# Shaping a minibinder for a DUF4429 domain-containing protein

The starting design is a 66-residue minibinder that rests its second and third helices against a helix of the target, a DUF4429 domain-containing protein. All structures and binding effects here are computed, not measured.

Target sequence: MGDVLAGFHAVWEFESDSVLIRYERGIRTPKLFQALGERRIPLSALEEVTLTSGRRGTVALRLRPRPGADPLMEAAAGQLPEGSDPYRLVLPAERETLAEYYADELKALLTEAASGPADRYLVAAPEGPMHFKAYDGKASFDGTTVRFRWSWTGASSAKWKAGDRSYPVDGLSGVEWRSPEVFEGHLRLLPREAGGPAGPVQPDQDPAAVVFGLGYGPVHESLPFAAAVLAAVRNRGPAPAAVPTPARRDPADIAERIRHLGELHEAGLLTDEEFSAKKAELLAEL

Starting design: DEELQERLRALIRAIRRFFEIHGGDDAVIQETIEEYENETDPKRQRRAIRFLTWAFGKAIRARLAQ

The predicted pose of the binder on its target:
């Protein structure tokens, strides 16, 4: 027994004040779970436990965190499909009696806990320096600052004009993550100051966003990134000072980029159409 | 030590008799009984007692609801 319940993609350990979730590795385990590796969920972060029938010959044990308790689930904003739910354990129906036992034990403990939305994150975000590649650029996060570096071939003229971007978390109020598995998937940084935002800007034109493309920003890379940034933003105190405005691009820098673009074209690495389109974009930044 | 072992074995005997009389056996319960019947580690004995007590109570309640 060992206070352990093994499922197809994870093992749950039932501790006195938490559930420790260890995700299995392997080609059949969702890549998101493998990227998460291990999560400790305080019982104070949970508000519901359910046990339901699953697909043919299975049962599913599910935990539901309190709203606002888990930065991963807040960043996901309900966009994860059932098969990628980190709080869902699927196991053979032959083991249902054991799952029912642990569900009953948890329900009794949760009845004694405070309920309702959490006023702070209670579940740890993914840790460490993080980065991923989007269609139009690379995103990185060092724990305090999000940086975007634009792709030569993927970035819009607006993003080229803005240049490489740095966003200290002290200047942010949140993160918007739209799944790379749906139309117009992206990660957008939300500024703390309301006086900056105009009306809705398309993500491919917004210097504070990166656009996921086909094969870029997969869930297992972009969602943990979004969660880590969101946790850093929401666990910081108020932002008392204005963040310095990024420098405008120097005309000499634009001229240098046009020269390099010409070198690529002369080397046969660009078509005439690609060269002309990109040159026009760079000239428009003047 | 010996006291917990006797509690565990008495519980197992009661569970076995119940299912002999009423049917409705469960594979997890049987595996637990087989694994822990001769268990000597007090921590493992207590875990088995907790689970088997819960399982027996559930079986009794299900029977009484008929």
């Amino acid at each position: 027994m060992g206070d352990v319940l093994a499922g197809f993609h994870a093992v749950w350990e039932f501790e006195s004040d938490s559930v420790l979730i260890r995700y299995e590795r392997g080609i059949r385990t969702p890549k998101l779970f493998q990227a998460l590796g291990e999560r400790r969920i305080p019982l104070s972060a949970l508000e519901e436990v359910t046990l339901t029938s699953g697909r043919r010959g299975t049962v599913a044990l599910r935990l539901r965190p309190r709203p606002g308790a888990d930065p991963l689930m807040e960043a996901a904003a309900g966009q994860l499909p059932e098969g990628s739910d980190p709080y869902r354990l699927v196991l053979p129906a032959e083991r249902e009696t054991l799952a029912e036992y642990y569900a009953d034990e948890l329900k009794a403990l949760l009845t004694e806990a405070a309920s309702g939305p959490a006023d702070r994150y209670l579940v740890a975000a993914p840790e460490g320096p993080m980065h991923f590649k989007a269609y139009d650029g690379k995103a990185s996060f060092d724990g305090t600052t999000v940086r975007f570096r634009w792709s030569w071939t993927g970035a819009s003229s607006a993003k080229w004009k803005a240049g490489d971007r740095s966003y200290p978390v002290d200047g942010l109020s949140g993160v918007e993550w739209r799944s790379p598995e749906v139309f117009e998937g992206h990660l957008r940084l939300l500024p703390r100051e309301a006086g900056g935002p105009a009306g809705p800007v398309q993500p491919d034109q917004d210097p504070a966003a990166v656009v996921f493309g086909l094969g870029y920003g997969p869930v297992h890379e972009s969602l943990p990134f979004a969660a880590a940034v969101l946790a850093a933003v929401r666990n910081r105190g108020p932002a008392p000072a204005a963040v310095p405005t990024p420098a405008r691009r120097d005309p000499a820098d634009i001229a240098e980029r046009i020269r390099h673009l010409g070198e690529l074209h002369e080397a046969g690495l660009l078509t005439d159409e690609e060269f002309s389109a990109k040159k026009a974009e760079l000239l428009a930044e003047l | 030590d010996e006291e917990l072992q006797e509690r565990l074995r008495a519980l197992i005997r009661a569970i076995r008799r119940f299912f002999e009389i009423h049917g409705g056996d469960d594979a997890v319960i049987q595996e637990t009984i087989e694994e822990y019947e001769n268990e000597t580690d007090p921590k493992r004995q207590r875990r088995a007692i907790r689970f088997l007590t819960w399982a027996f109570g559930k079986a009794i309640r299900a029977r009484l609801a008929q």

The binder's Val28, Phe51 and Trp54 together cover target Arg95, Thr97, Leu98, Glu100 and Tyr101. Around them, binder Glu31, Arg50 and Lys58 form salt bridges with target Arg95, Glu105 and Glu100, respectively. Each variant is built from and compared with the best design so far, called the reference.

## 1. Arg47 to Trp

Binder Arg47, in helix 3, only grazes the target's first three residues. Would I regret ordering Trp here?

No, predicted binding improves, and this becomes the reference. The binder shifts, with Trp47 lying against target Asp3 and Leu98 and hydrogen-bonding to Tyr102. The indole probably suits this spot by combining a broad nonpolar face with a hydrogen-bond donor.

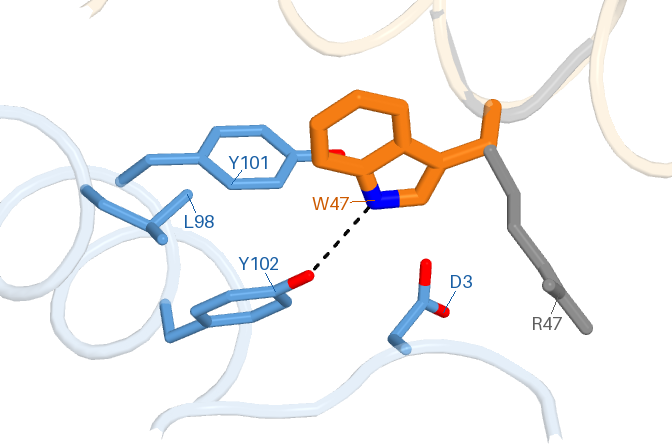
Arg47 (gray, overlaid on the new pose) to Trp (orange), with target Asp3, Leu98, Tyr101 and Tyr102 (blue). Each close-up shows one of several predicted models, with close polar atoms joined by dashes; only those that persist from model to model count as bonds in the text.

## 2. Gly57 to Ala, Leu64 to Ala

Neither helix 3 residue steadily touches the target. With Ala at both, should the variant keep, gain or lose binding?

It is predicted to gain, and both changes are kept. The pose shifts, though neither alanine makes a lasting contact. Replacing flexible glycine may steady the helix, but neither change is tested alone.

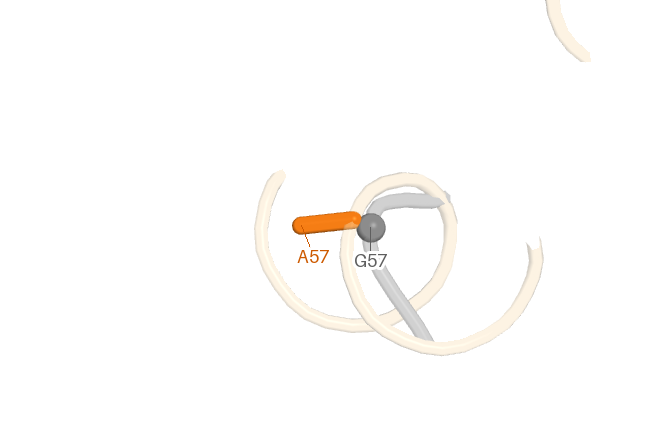
Gly57 to Ala, with no target residue close enough to draw.

## 3. Arg50 to Met, Trp54 to His

Binder Arg50 pairs with target Glu105, while Trp54 covers target Thr97, Glu100 and Tyr101 and hydrogen-bonds to Asp104. True or false: Met50 with His54 would favor binding?

False; predicted binding is far worse, and the reference stands. No reliable pose emerges. Losing the charge, shrinking the ring or both could be responsible.

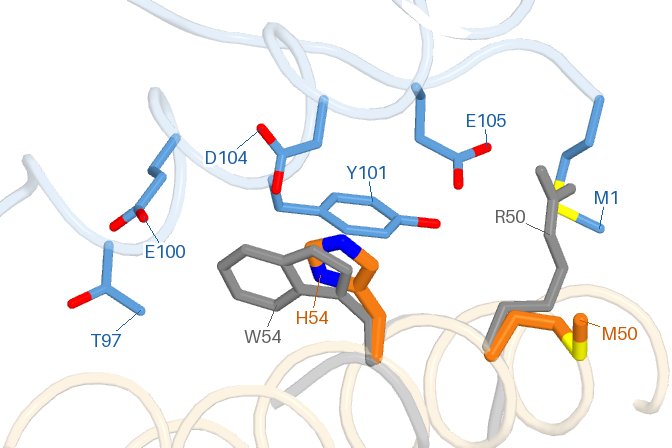
Arg50 to Met and Trp54 to His on the reference pose, near target Glu100, Tyr101, Asp104 and Glu105.

## 4. Phe51 to Ala, Trp54 to Tyr

Binder Phe51 rests on target Thr97, Leu98 and Tyr101, beside the patch under binder Trp54. Does Ala51 with Tyr54 improve, impair or maintain binding?

It greatly impairs predicted binding and is dropped. The binder cannot be placed with confidence, perhaps because too much aromatic surface disappears at once.

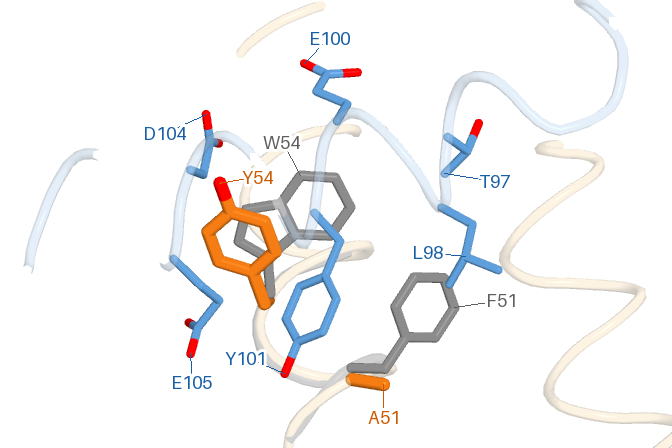
Phe51 to Ala and Trp54 to Tyr on the reference pose, near target Thr97, Leu98, Tyr101 and Asp104.

## 5. Val28 to Lys

Binder Val28, in helix 2, sits against target Thr97. Would the Lys variant bind less well than the reference?

Yes, far less well in the prediction, so Val stays. Lys28 reaches target Thr97 and Leu98, but the binder moves and its Glu31 loses the salt bridge to target Arg95. A long, charged side chain probably fits this spot poorly.

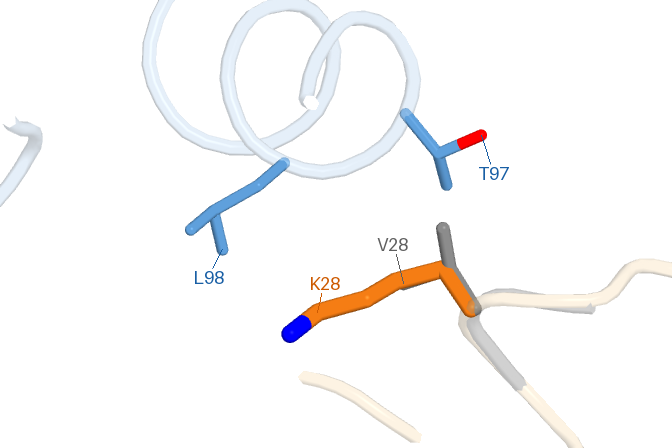
Val28 to Lys, overlaid on the new pose, with target Thr97 and Leu98.

## 6. Arg50 to Ile, Lys58 to Glu

These binder residues pair with target Glu105 and Glu100, respectively. In your view, is Ile50 with Glu58 a gain or a loss?

It is a large predicted loss, with no dependable pose, and is discarded. Two positive charges facing an acidic surface are gone, and Glu58 may also repel target Glu100.

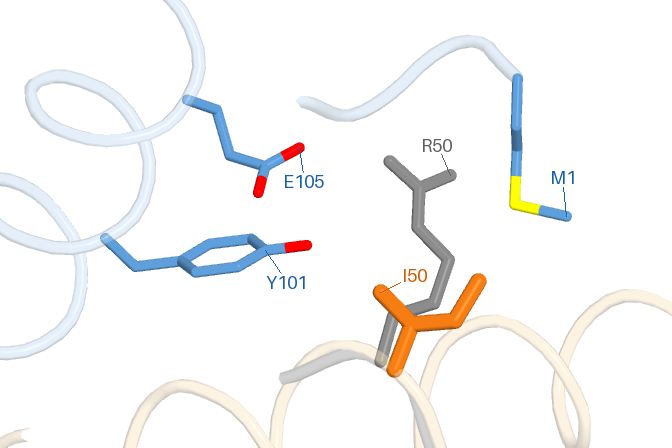
Arg50 to Ile on the reference pose, with target Met1, Tyr101 and Glu105.

## 7. Asp26 to Asn, Lys58 to Gln

Asp26, in a binder loop, hydrogen-bonds to target Thr97, and binder Lys58 pairs with target Glu100. Would I regret ordering Asn26 with Gln58?

Probably; predicted binding gets worse, and neither is kept. Asn26 preserves the hydrogen bond, while Gln58 merely brushes target Asp104, making the lost salt bridge the likelier cause.

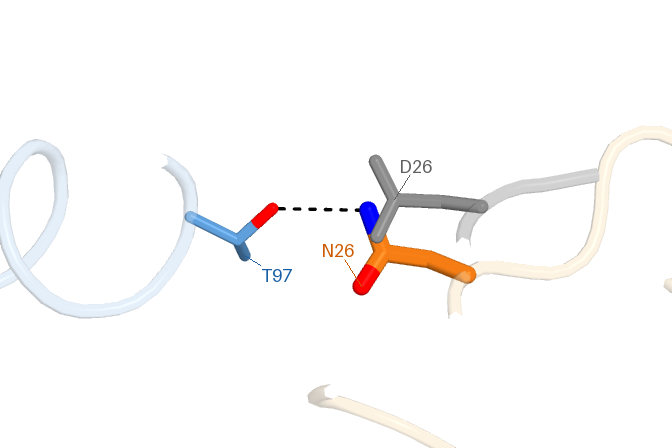
Asp26 to Asn, with target Thr97.

## 8. Tyr36 to Gln, Lys58 to Arg

Binder Tyr36, in helix 2, has no regular partner, while Lys58 bridges to target Glu100. Is Gln36 with Arg58 expected to keep, gain or lose binding?

It is expected to keep about the same binding, and the reference stands. Arg58 retains the bridge, suggesting either positive residue serves. Gln36 skims target Met1, and binder Phe51 loses touch with target Thr97.

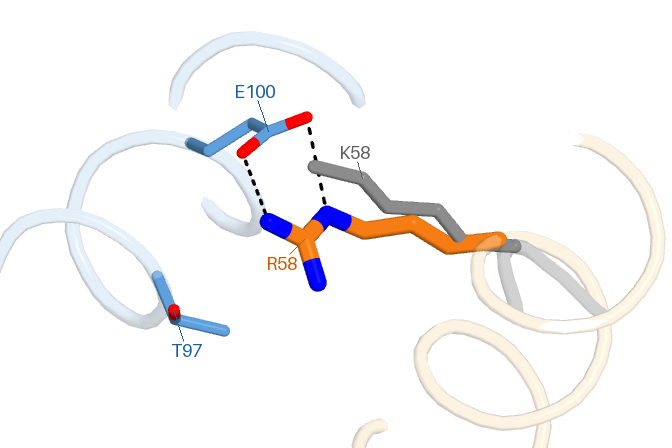
Lys58 to Arg, with target Thr97 and Glu100.

## 9. Trp54 to Tyr, Arg61 to Ala

Binder Trp54 spans target Thr97, Glu100, Tyr101 and Asp104, while binder Arg61 makes no lasting contact. True or false: Tyr54 with Ala61 would favor binding?

False; modelled binding weakens, and both are dropped. Tyr54 hydrogen-bonds to target Asp104 and the Glu100 backbone but misses Thr97, and binder Asp26 and Lys58 lose packing. The larger ring's coverage may matter more than an added hydrogen bond.

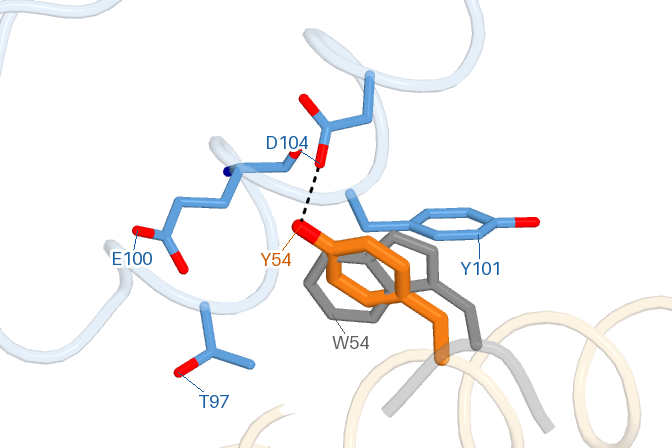
Trp54 to Tyr, with target Thr97, Glu100, Tyr101 and Asp104.

## 10. Asp25 to Ile, Thr53 to Ser, Phe56 to Leu

Binder Asp25 lies in a loop and the others in helix 3, none steadily touching the target. Do these changes improve, impair or maintain binding?

They improve predicted binding, and all three join the reference. The new residues also lack steady partners, so contacts do not explain the gain.

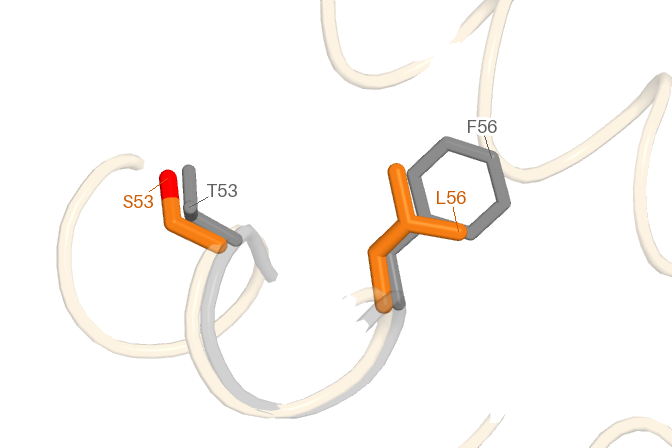
Phe56 to Leu and Thr53 to Ser, with no target residue close enough to draw.

## 11. Ile29 to Val

Binder Ile29, in helix 2, has no consistent target contact. Would the Val variant bind less well?

No, it is predicted to bind about as well, and Ile stays. Val29 just brushes target Thr97, apparently too lightly to matter.

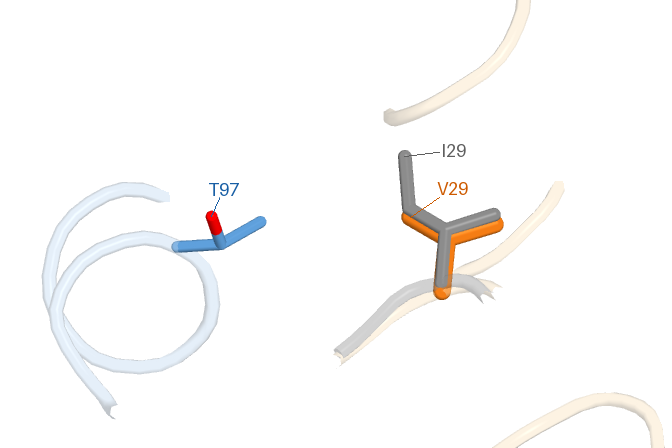
Ile29 to Val, with target Thr97.

## 12. Lys58 to Tyr

Binder Lys58 lies along target Glu100 and pairs with its charge. Would you call Tyr a gain or a loss?

It is a large computed loss, so Lys remains. Tyr58 still touches target Glu100 and hydrogen-bonds to it, which suggests that a neutral donor cannot replace the positive charge.

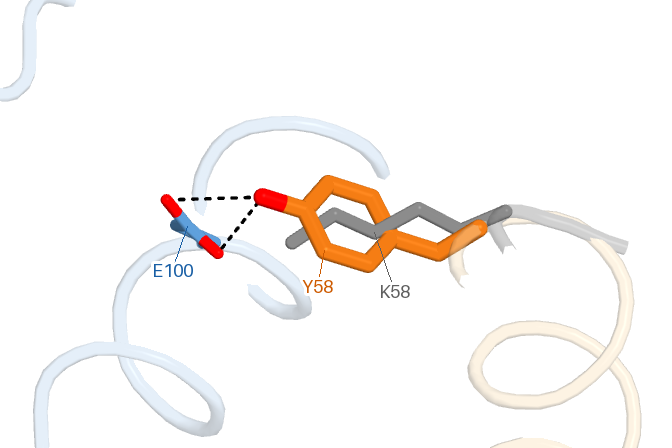
Lys58 to Tyr, with target Glu100.

## 13. Trp47 to Arg, Ala57 to Gly, Ala62 to Glu

Binder Trp47 engages target Gly2, Asp3, Leu98 and Tyr102, while neither alanine has a steady partner. Would I regret ordering Arg47, Gly57 and Glu62 together?

Probably; predicted binding is much worse, and none is kept. In a shifted pose, Arg47 forms a salt bridge with target Asp3 but loses Leu98 and Tyr102. Binder Glu62 also sits near the like-charged target Glu100. Any of the three changes may contribute.

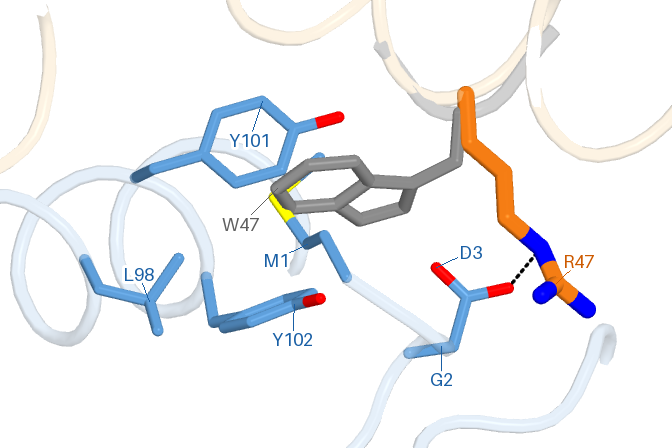
Trp47 to Arg, with target Gly2, Asp3, Leu98 and Tyr102.

## 14. Arg50 to Ile

In the current reference, binder Arg50 pairs with target Asp3. Should Ile alone keep, gain or lose binding?

It is predicted to lose heavily, so Arg stays. Ile50 leans on target Tyr101, but that seems a poor substitute for a positive charge near target Asp3 and Glu105.

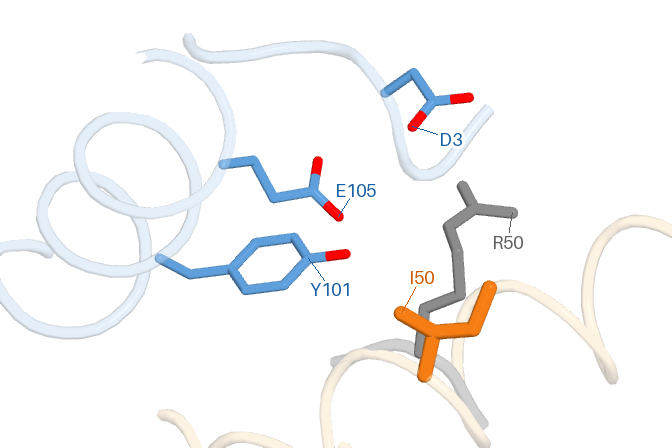
Arg50 to Ile, with target Asp3, Tyr101 and Glu105.

## 15. Trp47 to Ala, Phe51 to Ile

Both binder rings touch target Leu98. Trp47 also hydrogen-bonds to target Gly2 and Tyr102, and Phe51 meets target Thr97 and Tyr101. True or false: Ala47 with Ile51 would favor binding?

False; computed binding falls sharply, and the reference stands. No trustworthy pose is found, plausibly because the smaller side chains cannot cover the nonpolar patch.

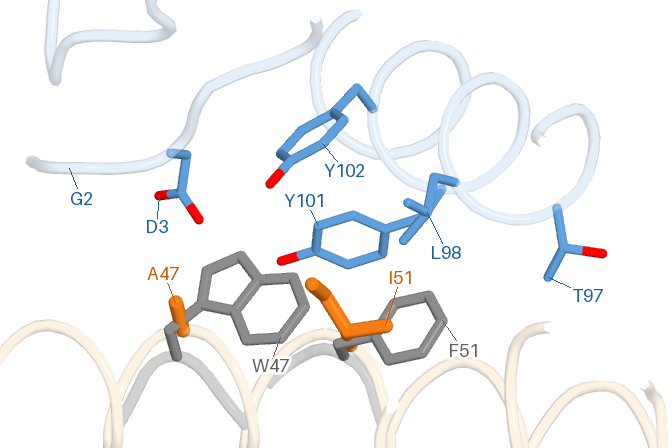
Trp47 to Ala and Phe51 to Ile, with target Gly2, Leu98, Tyr101 and Tyr102.

## 16. Trp47 to Arg, Ser53 to Thr

Binder Trp47 links target Gly2 and Asp3 with Leu98 and Tyr102, while binder Ser53 has no steady contact. Does restoring Arg47 and Thr53 improve, impair or maintain binding?

It severely impairs predicted binding and is dropped. Arg47 keeps only target Gly2 and Asp3. The pose changes, with binder Arg7 pairing with target Glu281, Phe18 meeting target Leu269, and Thr53 grazing target His260. Given the first variant, losing the indole is the likelier cause.

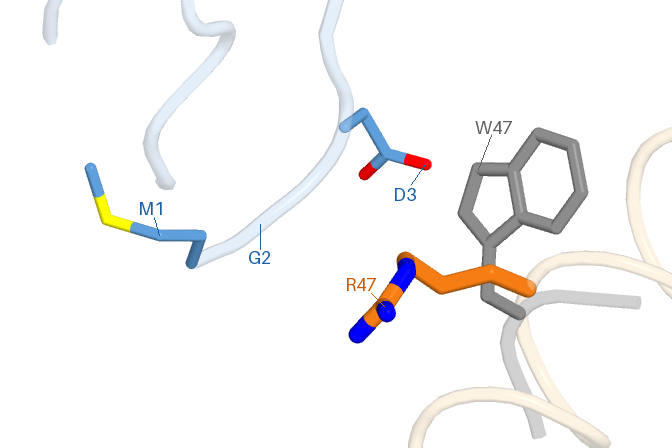
Trp47 to Arg, overlaid on the new pose, with target Met1, Gly2 and Asp3.

## 17. Asp1 to Ser, Thr32 to Val

Neither Asp1, at the binder's tip, nor Thr32, in helix 2, steadily touches the target. Would Ser1 with Val32 bind less well?

No, it is predicted to bind better and becomes the reference. Ser1 stays free, while Val32 settles against target Met1. That nonpolar contact may explain the gain, though the changes are not separated.

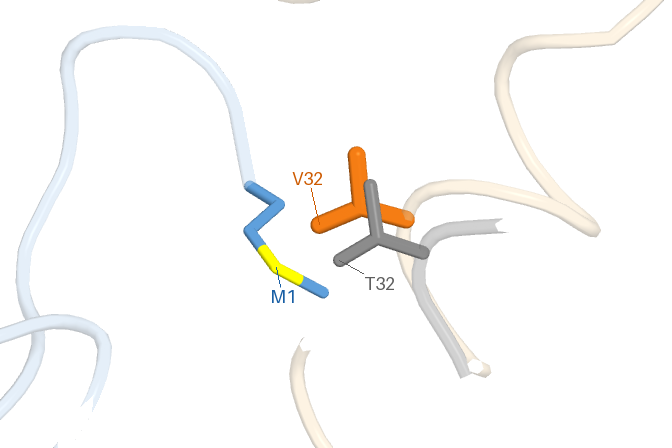
Thr32 to Val, with target Met1.

## What does this target want from a binder?

The best design overall is variant 17: SEELQERLRALIRAIRRFFEIHGGIDAVIQEVIEEYENETDPKRQRWAIRFLSWALAKAIRARAAQ

It carries Ser1, Ile25, Val32, Trp47, Ser53, Leu56, Ala57 and Ala64, and is predicted to bind far better than the start, through a confidently modelled interface.

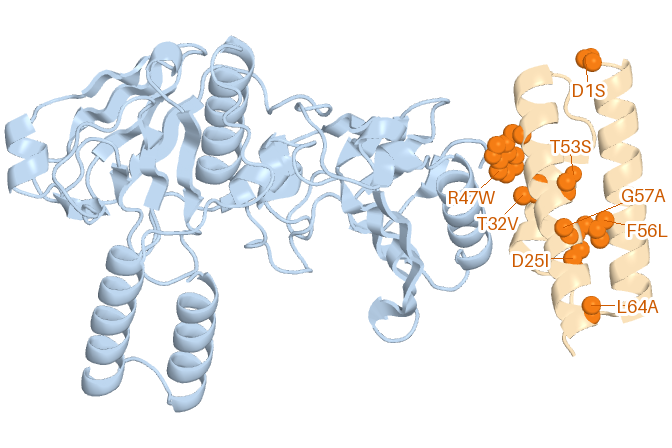
The final complex, with the target pale blue, the binder pale orange and side chains that differ from the start as orange spheres.

The predictions favor large aromatics along binder helix 3. Trp47 joins the target's N-terminus to Leu98, Tyr101 and Tyr102, Phe51 covers target Leu98 and Tyr101, and Trp54 reaches from target Thr97 to Asp104. Compact nonpolar residues suit helix 2, with Val28 on target Thr97 and Val32 on target Met1.

Around this core, they favor complementary charges: Lys or Arg at binder position 58 for target Glu100, and binder Glu31 for target Arg95. They also prefer Arg to Ile at binder position 50, although it has no steady contact in the final model.

They disfavor shrinking the aromatics, Lys at binder position 28 and removing the positive charge at 50 or 58. Acidic residues near target Glu100 are probably best avoided too, though they appear only alongside other changes.